Side-chain swaps in a helical minibinder against restriction endonuclease subunit S

The target is restriction endonuclease subunit S from Bacillota, or possibly one domain of it: MKKVKLGEVCEILNGFAFKSLLYVNEGIRIIRITNVQKGYIEDSDPKYYPIEYRNSIEKYILKENDLLMSLTGNVGRVGLISKTMLPAALNQRVACLRTIDSLISKEYVFQFLNSDLFEQSAIRSSNGVAQKNLSTDWLKKVEITYPSVEQQKLITSTLNLIERLICCRKEQNKKLNELAKSRYFEEVVA

The starting binder has 66 residues: DDDDDDEIETLMQILSFILEKLKKLAKAMASSKDKKTSKKDQKKYDKLLYKLRRIAKKIFRKLIKR

Co-folded model of the target and the binder:
């Protein structure tokens, strides 16, 4: 097992302070603190910046599966941005973490930071009474313990499989219930 | 701590074992034609799935607290 500081194995990027007066109905999606939920990035109430600003905000442009964290509001929540939300840019108070060490995977960092234990630690470490804050300096100093790459794969693929199977189980039950209602309706009507 | 490392390795082995049981049960359920046996197998599958989740969470708790 190795223990390192998160800043030693991840590049941690800050967002840009986008002007709400410049928001438009299409263009470059702005990923705000409200979009970052527990384990996923929410796509409700999207806000966009005009496409002509792309070059001026280039260093804030996100990539597929970038790991994002809310630094205020629901502090410490993390998600992975999907391709369907691109092009997108990183707003102020949302951090982006990109792995820079081949011995630790982004998927493992995501699962570590998505844990309830880490979220509680982030809440306890946040500043402010009315609105809690985390600094990127604090985030860089977070200690992460990680096993071998093979063990990281085992844990992360297991957790992903569990989530897929639970989701599939719920969808299967929904389809079976809809089919039962449909067959019953046909038998009564026909 | 050596005791914690040994426990994590043991939990990893249990994780792998439960995964293999789930795969075997899923194969058996896919080939089953009996609805009553399928319902029993699905209940057993769900129990193994929740156990798998508990083991994975326990591994992460020990890794985080180190």
């Amino acid at each position: 097992m190795k223990k390192v500081k998160l800043g030693e194995v991840c590049e941690i990027l800050n967002g840009f302070a986008f002007k709400s007066l410049l928001y438009v109905n299409e263009g470059i999606r702005i990923i705000r603190i409200t979009n970052v939920q527990k384990g996923y990035i929410e796509d409700s109430d999207p806000k966009y910046y005009p496409i002509e600003y792309r070059n001026s905000i280039e260093k804030y442009i996100l990539k597929e599966n970038d790991l994002l964290m809310s630094l205020t509001g629901n502090v410490g929540r993390v998600g992975l941005i999907s391709k369907t939300m691109l092009p997108a840019a990183l707003n102020q108070r949302v951090a982006c973490l990109r792995t820079i060490d081949s011995l630790i995977s982004k998927e493992y960092v995501f699962q570590f930071l998505n844990s309830d234990l880490f979220e509680q630690s982030a809440i306890r470490s946040s500043n402010g009474v009315a609105q809690k804050n985390l600094s990127t300096d604090w985030l860089k100093k977070v200690e992460i313990t990680y096993p071998s790459v093979e063990q990281q794969k085992l844990i992360t693929s297991t957790l992903n499989l569990i989530e897929r199977l639970i989701c599939c189980r719920k969808e299967q039950n929904k389809k079976l219930n809809e089919l039962a209602k449909s067959r019953y309706f046909e038998e009564v009507v026909a | 701590d050596d005791d914690d490392d040994d426990e994590i390795e043991t939990l990893m082995q249990i994780l792998s074992f439960i995964l293999e049981k789930l795969k075997k049960l899923a194969k058996a359920m896919a080939s089953s034609k009996d609805k009553k046996t399928s319902k029993k197998d699905q209940k057993k599958y769900d129990k193994l799935l929740y156990k798998l989740r508990r083991i994975a969470k326990k591994i992460f708790r020990k890794l985080i607290k180190r």

The site is mostly helical. The binder's first helix lies against target Met1, Gln151, Leu154, Ile155 and Thr158. Its second runs from target Arg169, which forms a salt bridge with binder Asp46, past Leu165, Ile162 and Leu159 to a patch around Tyr108, Phe112 and Leu117. All structures and effects on binding here are computed, with none measured in a laboratory. Every swap is in the binder, and each mutant is compared with the parent, the best design so far.

If the binder takes on Ile64 to Tyr, its engagement with the target will likely be preserved. The ring keeps isoleucine's contacts with target Phe112 and Leu117, reaches Phe118 and hydrogen-bonds to Ser121, while binder Leu63 loses target Pro147. There seems to be room here but little to gain, and the parent stays.

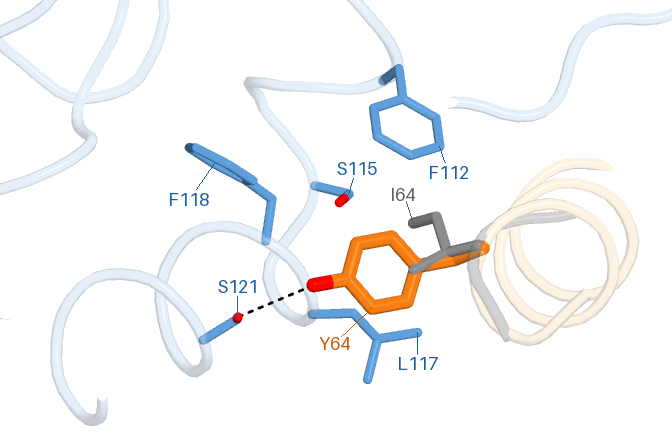
Ile64 to Tyr near target Phe112, Leu117, Phe118 and Ser121, with the old side chain gray, the new one orange and target residues blue. In every panel, a dashed line is a polar contact in that particular model; some don't hold up in repeat predictions, and the text doesn't count them.

Once Lys57 to Arg and Leu63 to Ile are introduced, the predicted interaction strengthens. Lys57 had no lasting partner, whereas arginine forms a salt bridge with target Glu163. Ile63 keeps target Met1 and Pro147 but gives up Tyr108. The charge pair is a plausible cause, though the swaps cannot be separated. Both carry forward.

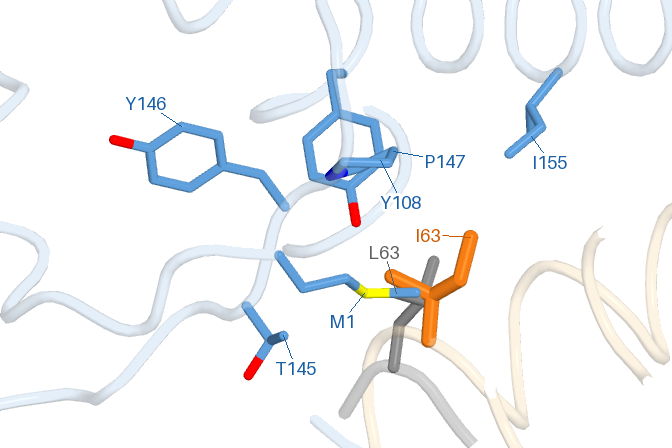
Leu63 to Ile near target Met1, Tyr108 and Pro147.

The Leu22 to Ala mutant shows improved binding in the model and becomes the parent. Neither side chain holds a contact with the target, but binder Arg53 gains a salt bridge to target Glu163. The smaller residue may help indirectly, by letting the helices settle differently.

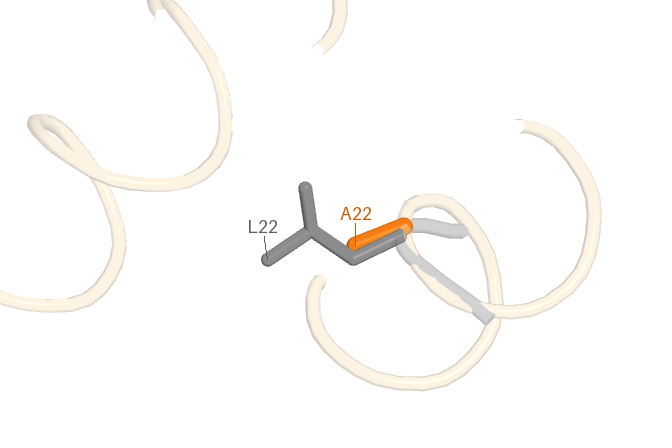
Leu22 to Ala, with the old binder overlaid on the new pose and no target residue near enough to draw.

Phe60 to Tyr is likely to be very detrimental to binding, and is dropped. Phenylalanine nestles among target Tyr108, Gln111, Phe112, Ile155 and Leu159, whereas the mutant cannot be placed reliably. This largely nonpolar pocket presumably has neither room nor a partner for the hydroxyl.

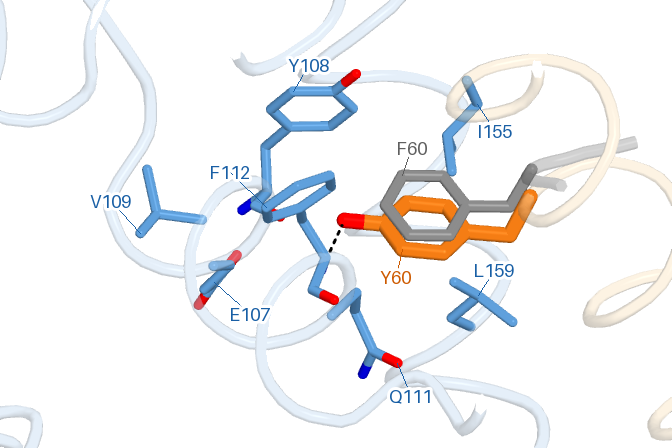
Phe60 to Tyr among target Tyr108, Gln111, Phe112, Ile155 and Leu159.

With Arg57 to Leu and Ile63 to Trp, the binder is expected to bind far more loosely. Leu57 forfeits the salt bridge to target Glu163 and only grazes Leu159. Trp63 adds target Tyr108, Gln151 and Ile155 to its contacts, but binder Tyr50 and Arg53 leave target Ile166. Lost charge or added bulk could be responsible, and neither swap is kept.

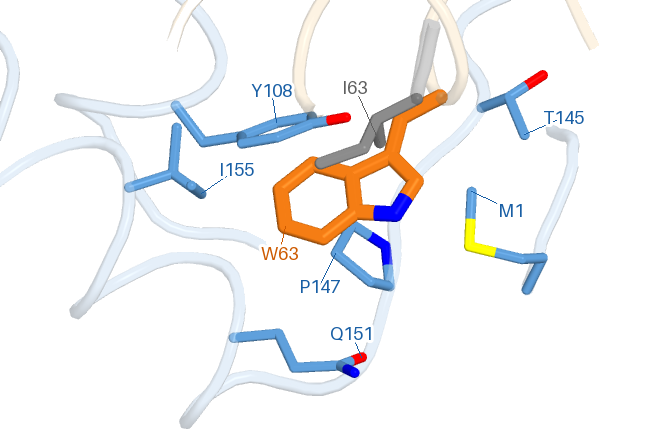
Ile63 to Trp near target Met1, Tyr108, Pro147, Gln151 and Ile155.

Changing Lys65 to Phe will likely impair engagement severely, so lysine stays. Both residues lie against target Leu117, but binder Phe60 loses target Phe112 and binder Met12 loses target Leu154. Perhaps the rigid ring disturbs the seating of the neighboring helix end.

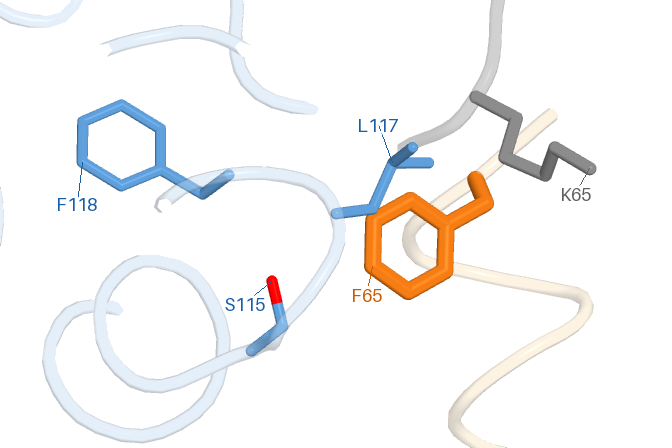
Lys65 to Phe near target Ser115, Leu117 and Phe118.

Once Gln42 to Ile and Tyr45 to Leu are made, the modelled interaction weakens sharply. Both original residues rest on target Arg169, and glutamine also hydrogen-bonds to it. Ile42 touches it but cannot make that side-chain bond, and Leu45 has no regular partner. Two aliphatic residues probably suit this charged spot poorly, and the pair is discarded.

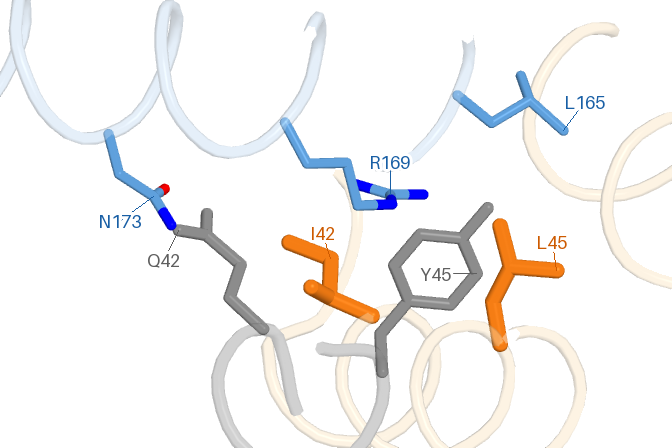
Gln42 to Ile and Tyr45 to Leu near target Leu165, Arg169 and Asn173.

The Tyr45 to Trp mutant shows reduced predicted binding and is set aside. The larger ring leaves target Arg169 for Leu165, Leu176 and Leu179, and the binder shifts. Binder Leu49 and Tyr50 lose target Ile166, and binder Arg53 loses its salt bridge. The new packing apparently costs more than it brings.

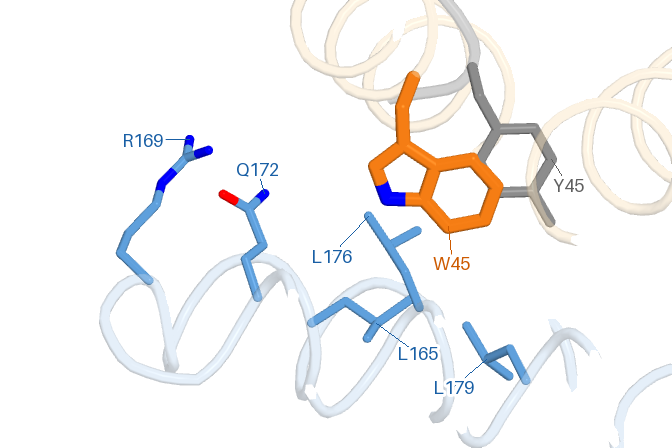
Tyr45 to Trp near target Leu165, Arg169, Leu176 and Leu179.

Leu15 to Met with Phe60 to Met is likely detrimental, and the parent stands. Leu15 only brushed target Thr158, while Met15 packs against Leu154, Ile155 and Thr158. Met60, however, loses target Gln111 and Leu159, and the binder moves. A flexible chain may fill that pocket less well than a ring, though this pair does not isolate the effect.

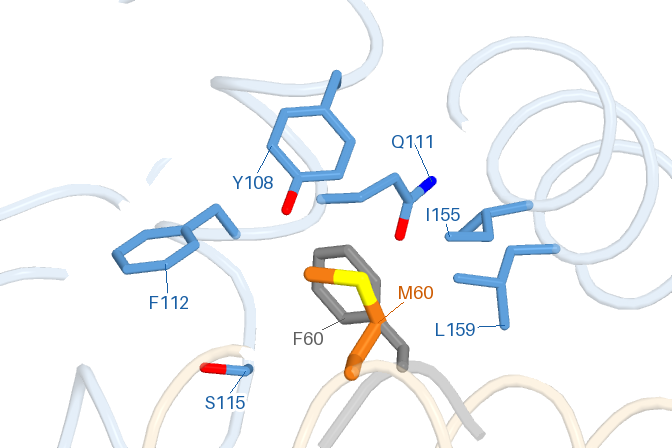
Phe60 to Met among target Tyr108, Gln111, Phe112, Ile155 and Leu159.

With Arg53 to His and Ile63 to Ser, the binder is predicted to hold far more loosely, so both are dropped. Arg53 lay across target Ile162 and Ile166 and paired with Glu163, while Ile63 covered Met1 and Pro147. The mutant has no dependable placement. Histidine is shorter and mostly neutral, and serine offers little nonpolar surface, so either could contribute.

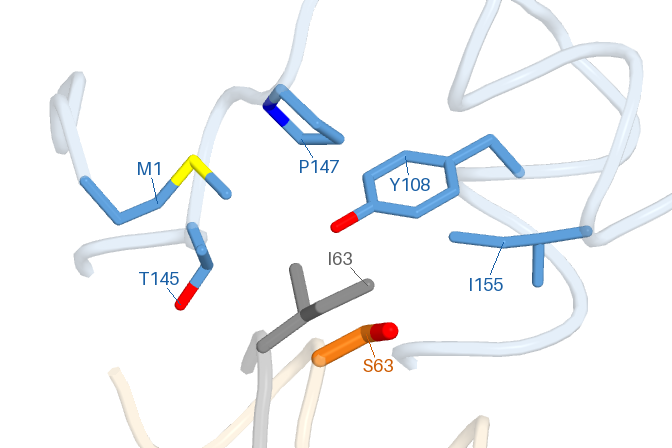
Ile63 to Ser near target Met1, Tyr108 and Pro147.

If the binder takes on Leu49 to His and Ile64 to Leu, engagement will likely be greatly impaired. Leu64 keeps target Phe112 and Leu117, while His49 keeps Leu165 but trades Ile166 for Leu161. Since position 64 tolerated tyrosine, suspicion falls on the polar histidine in a nonpolar stretch, without proof. The parent is unchanged.

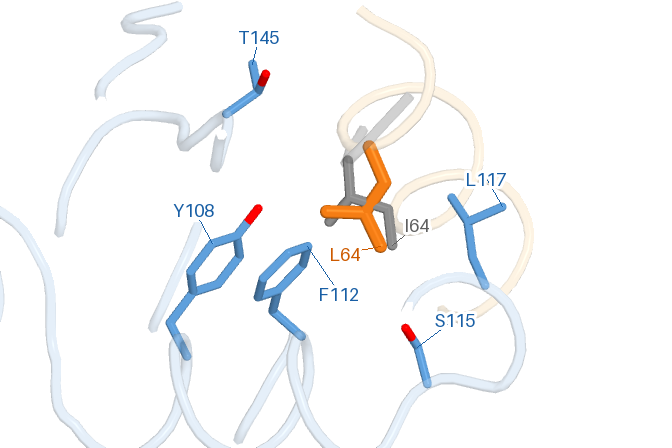
Ile64 to Leu near target Phe112 and Leu117.

Once Leu15 to Met and Leu52 to Ile are introduced, the computed interaction strengthens, and both are kept. Met15 turns a glancing touch on target Thr158 into packing against Leu154 and Thr158, and Ile52 stays on target Ile162. Methionine's reach may help, although the credit is shared. This also points toward Met60 as the liability in the earlier pair.

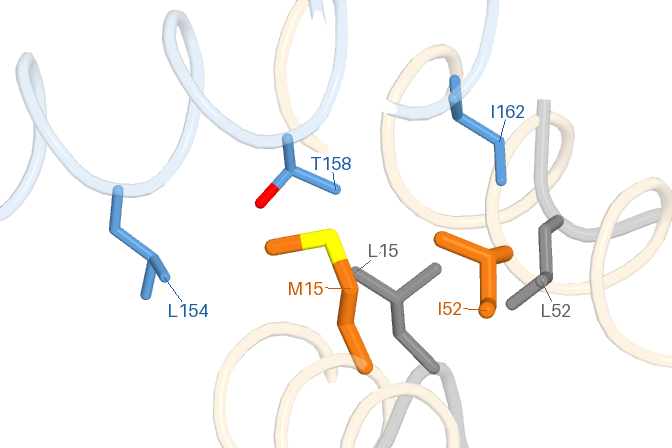
Leu15 to Met and Leu52 to Ile near target Leu154, Thr158 and Ile162.

The mutant combining Tyr50 to Phe and Ala56 to Pro shows much reduced binding in the model and is not kept. Phe50 loses tyrosine's contact with target Ile166. Pro56 touches target Ile162 as well as alanine's partner Leu159, and the binder shifts. Proline lacks the backbone NH a helix needs, making it the likelier cause.

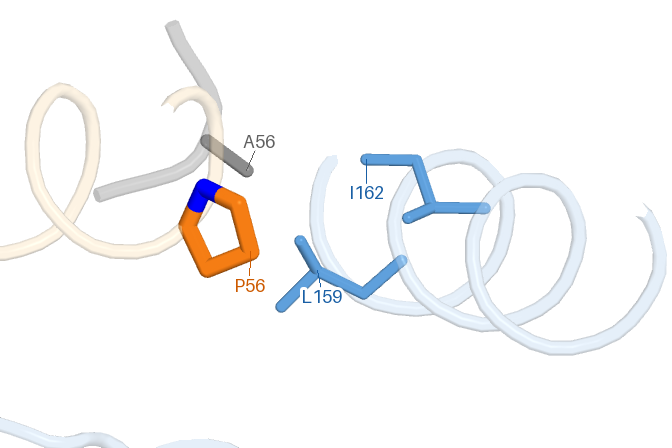
Ala56 to Pro near target Leu159 and Ile162, with the old binder overlaid on the new pose.

Leu49 to Tyr with Ile63 to Lys is likely to be highly detrimental, and both are dropped. Leu49 sat on target Ile162, Leu165 and Ile166, and Ile63 on Met1 and Pro147, but the mutant finds no convincing position. A bulky ring at one nonpolar spot or a charge at the other could explain it.

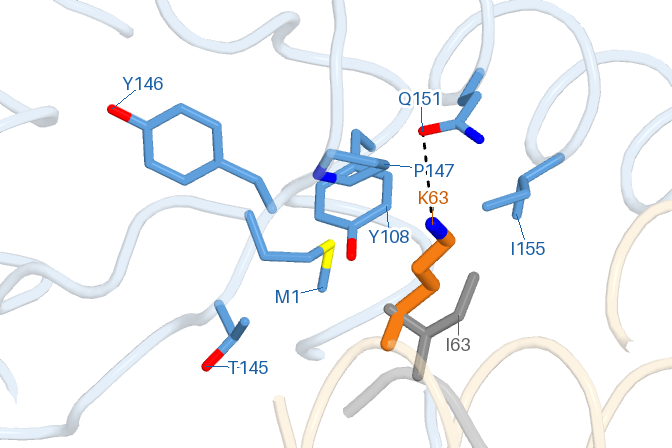
Ile63 to Lys near target Met1, Tyr108 and Pro147.

With Ile55 to Gln, the binder is predicted to bind more tightly, and the swap is adopted. Neither residue keeps a contact with the target, yet binder Ile18, Ala22 and Ala26 now meet target Thr158, Leu161 and Leu165, respectively. Some contacts lapse, including binder Tyr45 with target Arg169 and binder Met15 with target Leu154. The first helix seems to reseat, for reasons the contacts do not reveal.

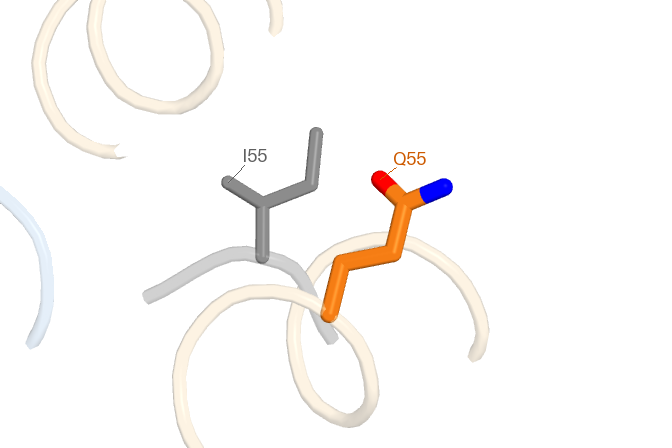
Ile55 to Gln, with no target residue near enough to draw.

If the binder takes on Glu20 to Lys and Lys65 to Leu, engagement will likely be about the same, so the parent stays. Position 20 remains off the interface, Leu65 rests on target Leu117 as lysine did, and the backbone of binder Ile64 gains a hydrogen bond to target Thr145. The trouble with Phe65 may therefore have been its shape more than its lack of charge.

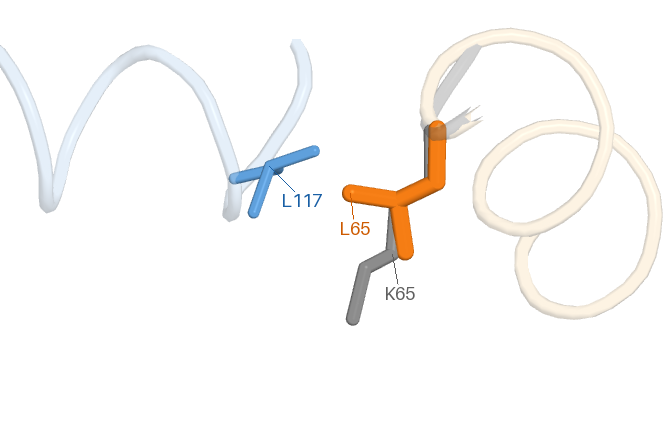
Lys65 to Leu beside target Leu117.

The best design carries Met15, Ala22, Ile52, Gln55, Arg57 and Ile63. It is predicted to bind far better than the start, with a confidently modelled interface: DDDDDDEIETLMQIMSFILEKAKKLAKAMASSKDKKTSKKDQKKYDKLLYKIRRQARKIFRKIIKR

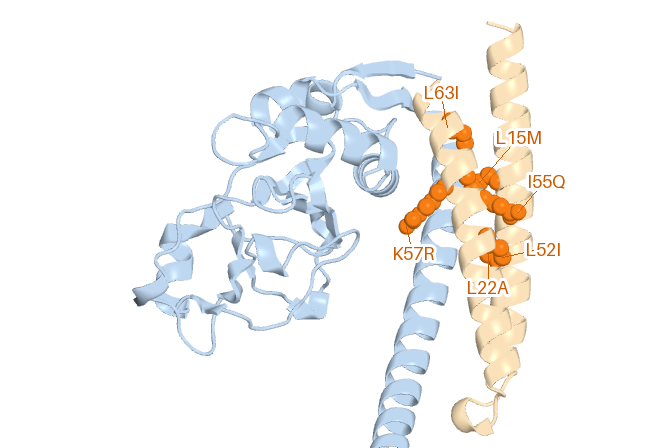
The final complex, with the target pale blue, the binder pale orange and changed side chains as orange spheres.

For this target, the predictions favor phenylalanine at binder position 60, in the pocket formed by target Tyr108, Gln111, Phe112, Ile155 and Leu159. They favor aliphatic side chains along the target helix from Leu154 to Ile166, supplied by binder Met12, Met15, Ile18, Leu19, Leu49 and Ile52, with isoleucine at 63 near the pocket. Charged and polar partners complete the interface: binder Arg53 and Arg57 for target Glu163, and binder Gln42 and Asp46 for target Arg169. Much of this rests on paired swaps or on contacts alone. Single swaps support a small residue at 22 and glutamine at 55, and show that 64 accepts a larger ring.

The models argue against tyrosine at 60, tryptophan at 45 and phenylalanine at 65. Less directly, they discourage proline within the second helix, polar or bulky replacements at 49 and 63, and removing either arginine that faces target Glu163.